The OCT domain of the GTPase Obg from Kocuria rhizophila posed a mixed chemical problem: a binder had to cover nonpolar side chains and pair with an exposed strand, all amid numerous acidic groups.

Target sequence: RRGRDRREFVITREDRAEEPLYHVRGEKPERWVLQTDFNNDEAVGYLADRFAKLGIEDELFRIGAKPGNAVLIGPEENGVVFDWEP

Starting minibinder, 64 residues: QPPPRWYFYPGPEAAVILKYAVKKDEGEEKAKEEAAEELGVSEEEFERLYEEFMEERRERRAAQ

In silico complex, binder last:
């Protein structure tokens, strides 16, 4: 009964007129985004590598994301937005 | 050299604008009013921000 669900993240797809918006929630990706200095290119590159290792890019590919699609990471009201350009 | 795999949008505008784009099919005037209020700008200024954001985004994506 006390089994632990250790999903690292969940990605949901929200459709709109021309393209979907992918919404990522998860303790690790949200924390990593909050810790990143986005004025530091090296830090941003490191963040991208962490997303890949966690499996976020694999999941985006699996659910149909295309290059250039928008990804929101974090709560809807305060999340950070990226364009994904694999 | 190559563009970053994850292009970061600075500031709160990108999240508000993209949420508006998702919600406007359910009521464009209301979605615009909410988006403008969230950014603290007029609806007219929000329209300009939206158009500039989408144009810049379109140009960057076309640069591939």
């Amino acid at each position: 009964r006390r089994g632990r669900d250790r999903r690292e993240f969940v990605i949901t797809r929200e459709d709109r007129a021309e393209e979907p918006l992918y919404h990522v929630r998860g303790e690790k990706p949200e924390r990593w985004v909050l810790q990143t200095d986005f004025n530091n290119d090296e830090a941003v590159g490191y963040l991208a590598d962490r997303f890949a290792k966690l499996g976020i890019e694999d999941e985006l590919f699996r659910i149909g994301a295309k290059p250039g699609n928008a990804v929101l990471i974090g709560p809807e009201e305060n999340g950070v937005v990226f364009d994904w350009e694999p | 050299q190559p563009p970053p795999r994850w292009y970061f949008y600075p500031g709160p505008e990108a999240a508000v604008i993209l949420k508006y784009a998702v919600k406007k099919d359910e009521g464009e005037e209301k979605a615009k009013e909410e988006a403008a209020e969230e950014l603290g700008v007029s609806e007219e200024e929000f329209e300009r921000l939206y158009e500039e954001f989408m144009e810049e985004r379109r140009e960057r994506r076309a640069a591939q």

All structures and outcomes here were computed rather than measured, so real binding may differ. Each variant was compared with the template, the best design up to that point. Residues belong to the binder unless identified as the target's.

## Variant 1: Arg57→Tyr

By the model's reckoning, Arg57→Tyr made a far weaker binder than the template. From helix 3, arginine had formed salt bridges with target Glu19 and Asp83 and a hydrogen bond to the backbone of target Gly68. The variant could not be placed reliably, perhaps because a rigid ring suited this polar spot poorly.

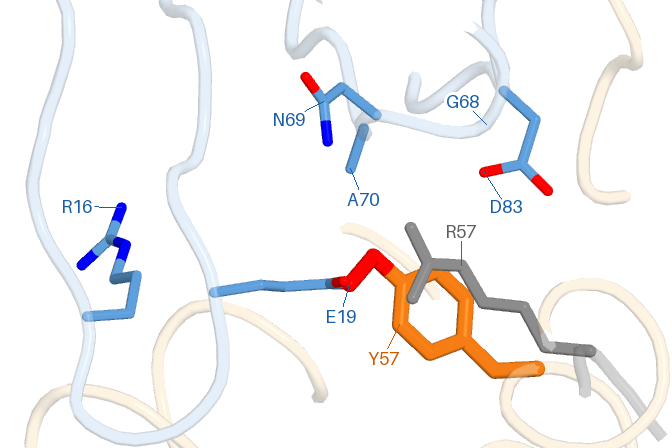
Arg57→Tyr, with the old side chain gray, the new one orange, and target residues including Glu19, Gly68 and Asp83 blue. Dashes in these pictures mark polar contacts in a single prediction; some don't hold up in repeat predictions, and the text doesn't count them.

## Variant 2: Tyr7→Ile

As a result of Tyr7→Ile, predicted affinity decreased. Isoleucine kept this strand residue's backbone hydrogen bond with target Asp83 and added packing against target Glu85, so the contacts did not explain the loss.

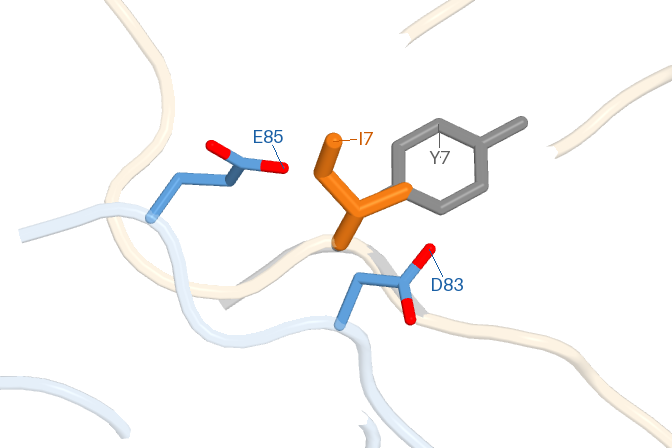
Tyr7→Ile beside target Asp83 and Glu85.

## Variant 3: Arg60→Ala

Versus the template, Arg60→Ala was predicted to bind worse. The helix 3 arginine had paired with target Asp83, whereas alanine made no lasting contact. Losing that salt bridge was the likely cost.

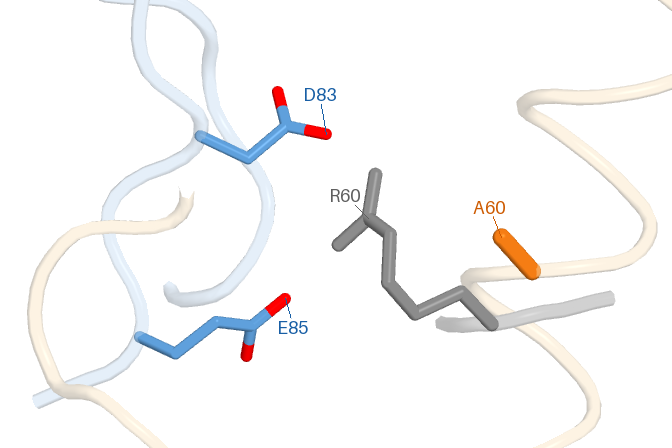
Arg60→Ala near target Asp83 and Glu85.

## Variant 4: Arg5→Met/Tyr7→Trp

Arg5→Met/Tyr7→Trp was tried, and modelled binding dropped sharply. Arg5, just before the strand, had formed salt bridges with target Asp49 and Glu57, while Tyr7 had paired with the target's backbone. No dependable binding mode emerged, and the effects of lost charge and a larger ring could not be separated.

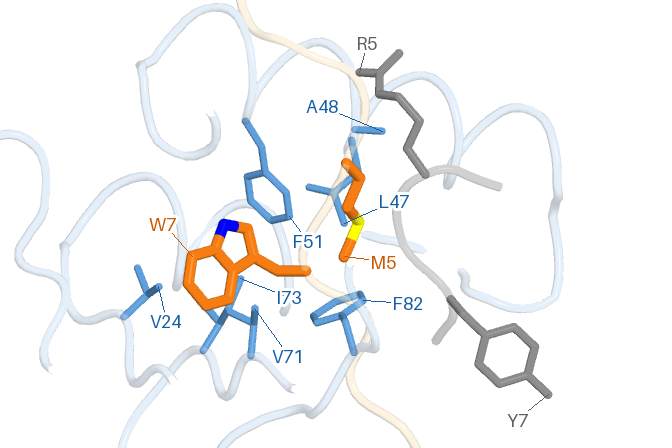
Arg5→Met/Tyr7→Trp laid onto the template's pose, with target residues including Ala48, Phe51, Val71 and Phe82.

## Variant 5: Ala14→Pro

Once Ala14→Pro was introduced, the predicted interaction strengthened, and this variant replaced the starting design as the template. In helix 1, alanine had only grazed target Val81. Proline packed against it, and Leu18 gained contact with target Leu21. Proline is often tolerated near the start of a helix, and its ring probably improved the nonpolar fit.

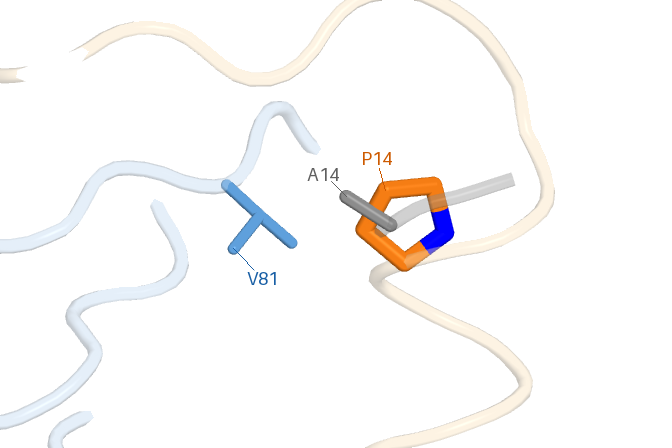
Ala14→Pro beside target Val81.

## Variant 6: Arg5→His/Met54→Gln

The model judged Arg5→His/Met54→Gln a weaker binder than the template. Histidine kept the backbone hydrogen bond with target Glu85 and touched target Pro86, but the salt bridges to target Asp49 and Glu57 gave way to a hydrogen bond with the latter. In helix 3, glutamine lost methionine's faint contact with target Glu19. The missing charge seemed the likelier cause, though neither edit was tested alone.

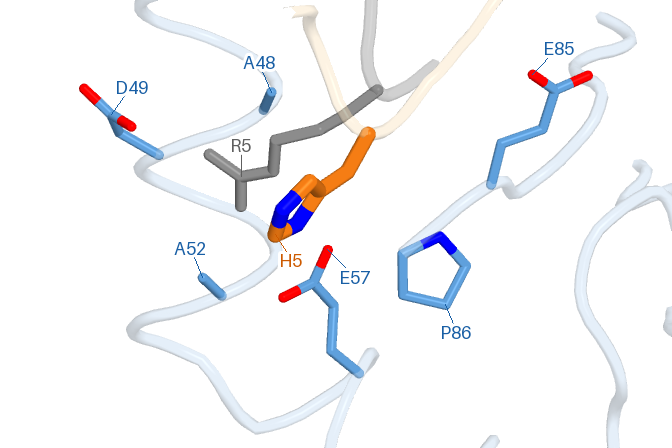
Arg5→His among target Asp49, Glu57, Glu85 and Pro86.

## Variant 7: Asp25→Leu/Glu26→Gly

With Asp25→Leu/Glu26→Gly, computed affinity decreased. In helix 1, leucine kept aspartate's contact with target Ala17 and also reached target Arg16. Glycine, however, gave up glutamate's packing and salt bridge with that arginine, and Lys24 lost its pairing with target Glu18. These losses, or glycine's tendency to loosen helices, may have outweighed the new packing.

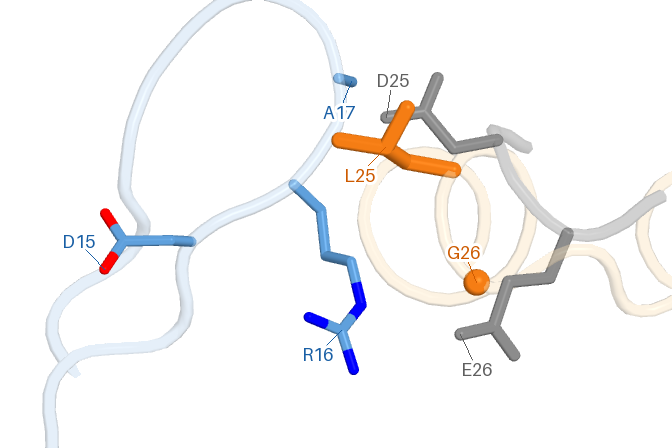
Asp25→Leu/Glu26→Gly near target Asp15, Arg16 and Ala17.

## Variant 8: Tyr9→Phe/Lys30→Glu

Compared with the template, Tyr9→Phe/Lys30→Glu bound better in the model, and both edits were carried forward. Just after the strand, phenylalanine retained the packing against target Val81, Phe82 and Asp83 but lacked the hydroxyl that had hydrogen-bonded to that aspartate. Loop residue 30 made no stable contact in either form, so the contacts left the gain unexplained.

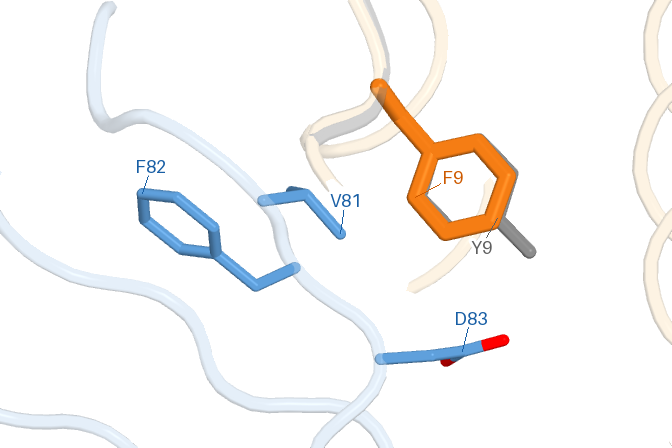
Tyr9→Phe against target Val81, Phe82 and Asp83.

## Variant 9: Lys19→Gln

When Lys19→Gln was tried, predicted binding held about steady, and the template stayed. Both side chains rested against target Glu76 from helix 1, suggesting that the charge added little in this template.

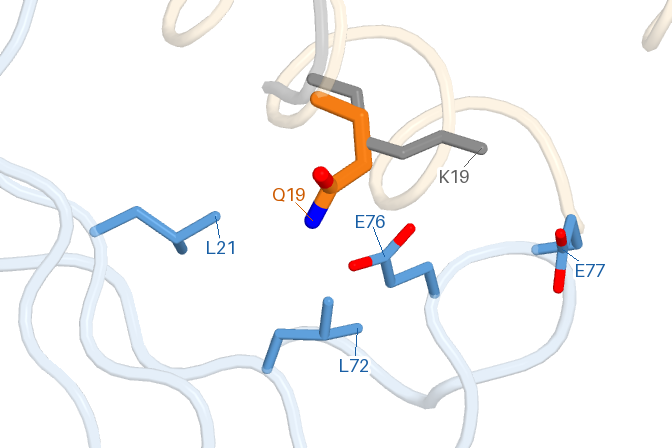
Lys19→Gln near target Leu21, Leu72, Glu76 and Glu77.

## Variant 10: Phe9→Tyr/Lys24→Ala

After Phe9→Tyr/Lys24→Ala, the modelled interaction persisted largely unaltered, and neither edit was kept. Tyrosine restored the hydrogen bond to target Asp83, while alanine removed a helix 1 salt bridge with target Glu18. Elsewhere, Lys19 paired with target Glu14 and Asp25 met target Arg16. The gains and the loss may have cancelled.

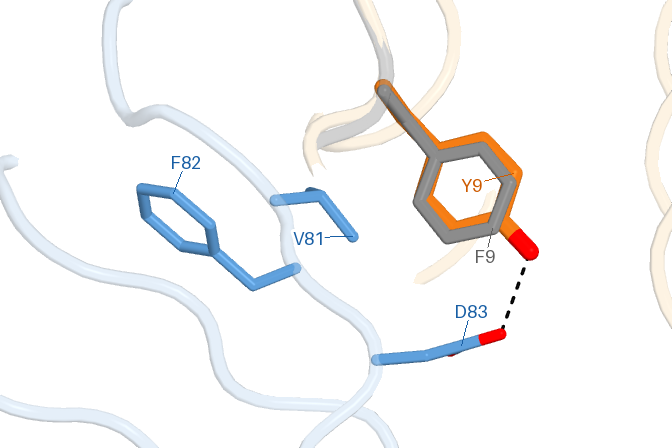
Phe9→Tyr beside target Val81, Phe82 and Asp83.

## Variant 11: Arg60→Lys

By the model's estimate, Arg60→Lys was about as good a binder as the template, which was retained. Here arginine had paired with target Glu85, and lysine reached both that residue and target Asp83. Given the earlier loss with alanine, a long, positive side chain of either kind seemed to suffice.

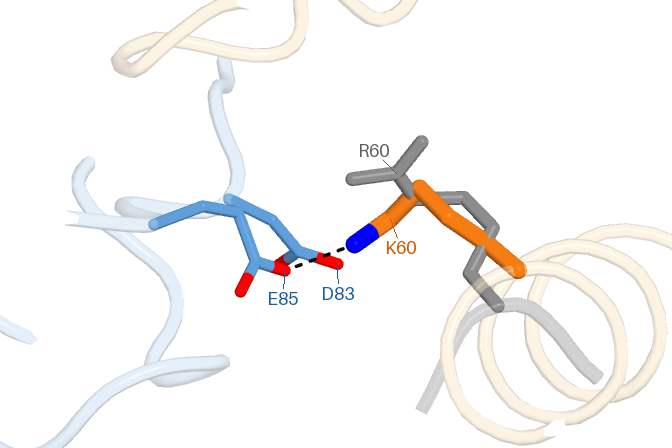
Arg60→Lys with target Asp83 and Glu85.

## Variant 12: Pro4→Met/Trp6→Arg

As a result of Pro4→Met/Trp6→Arg, expected affinity fell steeply. Loop residue Pro4 had merely brushed target Glu85. Trp6, on the strand, had nestled among target Ala48, Phe51, Ile56, Leu60, Val71, Phe82 and Trp84, with a hydrogen bond to target Glu57. The variant had no convincing placement. Putting a charge into that hydrophobic pocket was the probable cause, although the edits were not separated.

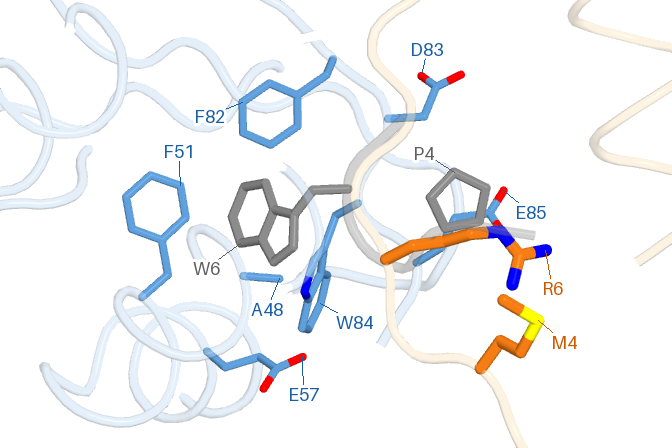
Pro4→Met/Trp6→Arg with target residues including Phe51, Glu57, Phe82, Trp84 and Glu85.

## Variant 13: Phe9→Tyr/Arg57→Gln

Against the template, Phe9→Tyr/Arg57→Gln was predicted to bind better, and both edits were adopted. Both new side chains hydrogen-bonded to target Asp83, although glutamine gave up arginine's salt bridges and its bond to target Gly68. Lys19 gained contacts with target Glu14 and Leu72, Lys23 paired with target Glu76, and Trp6 stopped packing against target Glu57. Position 57 apparently did not require a charge, but neither edit could take sole credit.

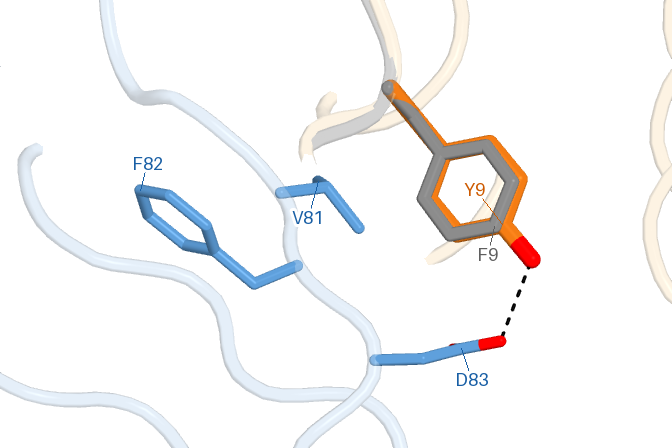
Phe9→Tyr alongside target Val81, Phe82 and Asp83.

## Variant 14: Tyr9→Arg

Tyr9→Arg was tried, and binding dropped greatly, per the model. Arginine kept the backbone hydrogen bond with target Val81 and formed a salt bridge with target Asp83, but no longer covered target Phe82. Lys19 also lost target Glu14 and Leu72, and Val22 lost target Leu21. Since tyrosine and phenylalanine had both served here, aromatic packing seemed to matter more than charge pairing.

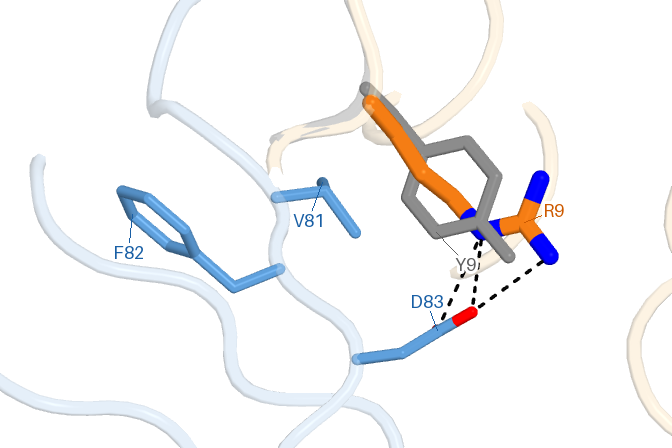
Tyr9→Arg near target Val81, Phe82 and Asp83.

## Variant 15: Asp25→Ala/Glu30→Asn

Once Asp25→Ala/Glu30→Asn was introduced, the computed interaction strengthened, and the variant became the template. Asp25 had by then lacked a stable contact, whereas alanine lay against target Arg16. Leu18 and Gln57 also engaged that arginine, and Gln64 hydrogen-bonded to target Glu85. Residue 30 still had no steady partner. Closer packing or less negative charge near an acidic target may have helped, with each edit's share unknown.

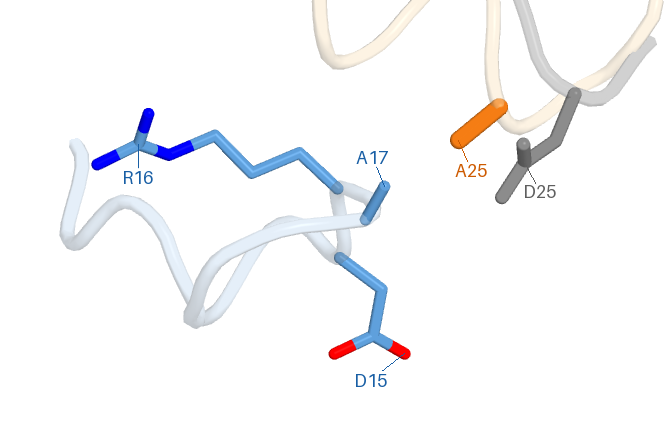
Asp25→Ala beside target Asp15, Arg16 and Ala17.

## Variant 16: Leu18→Val/Arg61→Leu

The model rated Leu18→Val/Arg61→Leu a much weaker binder than the template. Leu18 had packed from helix 1 against target Arg16, Leu21 and Val81. Arg61, in helix 3, had formed salt bridges with target Glu19 and Asp83 and hydrogen-bonded to the backbone of target Gly68. No trustworthy complex resulted; valine's shorter reach, the lost charge or both could have been responsible.

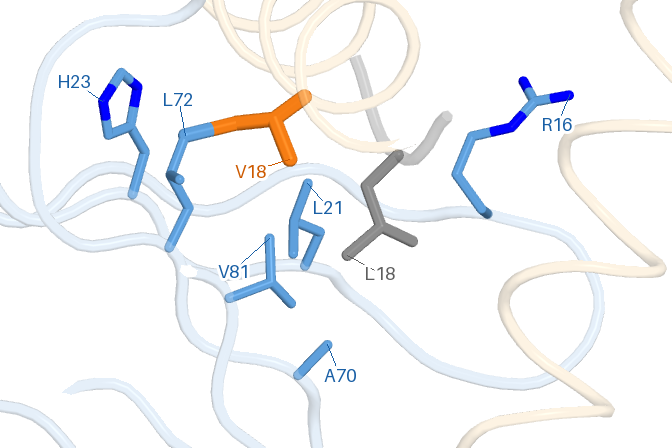
Leu18→Val among target residues including Arg16, Leu21 and Val81.

## What the predictions favored

Variant 15 was the best overall, with predicted binding far better than at the start. It carried Ala14→Pro/Asp25→Ala/Lys30→Asn/Arg57→Gln, and position 9 had returned to tyrosine.

Final sequence: QPPPRWYFYPGPEPAVILKYAVKKAEGEENAKEEAAEELGVSEEEFERLYEEFMEEQRERRAAQ

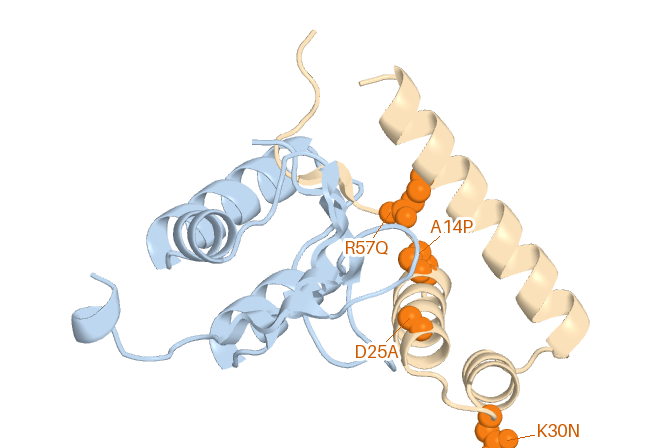
The final complex, with the target pale blue, the binder pale orange and side chains that differ from the start as orange spheres.

The predictions favored a binder whose residues 5 to 9 paired with the backbone of target Val81, Asp83 and Glu85. This segment put Trp6 in the hydrophobic pocket, Phe8 (never varied) against target Phe38, Val80 and Phe82, and an aromatic ring at position 9. Tyrosine was preferred to isoleucine at position 7. Helix 1 added nonpolar contact through Pro14, Leu18, Val22 and Ala25.

Around this core, the favored designs met the target's acidic groups with Arg5, Arg61 and either arginine or lysine at position 60, while neutral glutamine suited position 57. Single edits argued against tyrosine at 57, alanine at 60 and arginine at 9, despite the salt bridge the last one made. Paired edits argued, less specifically, against a charge at 6, glycine at 26, a shorter side chain at 18 and the loss of positive charge at 5 or 61.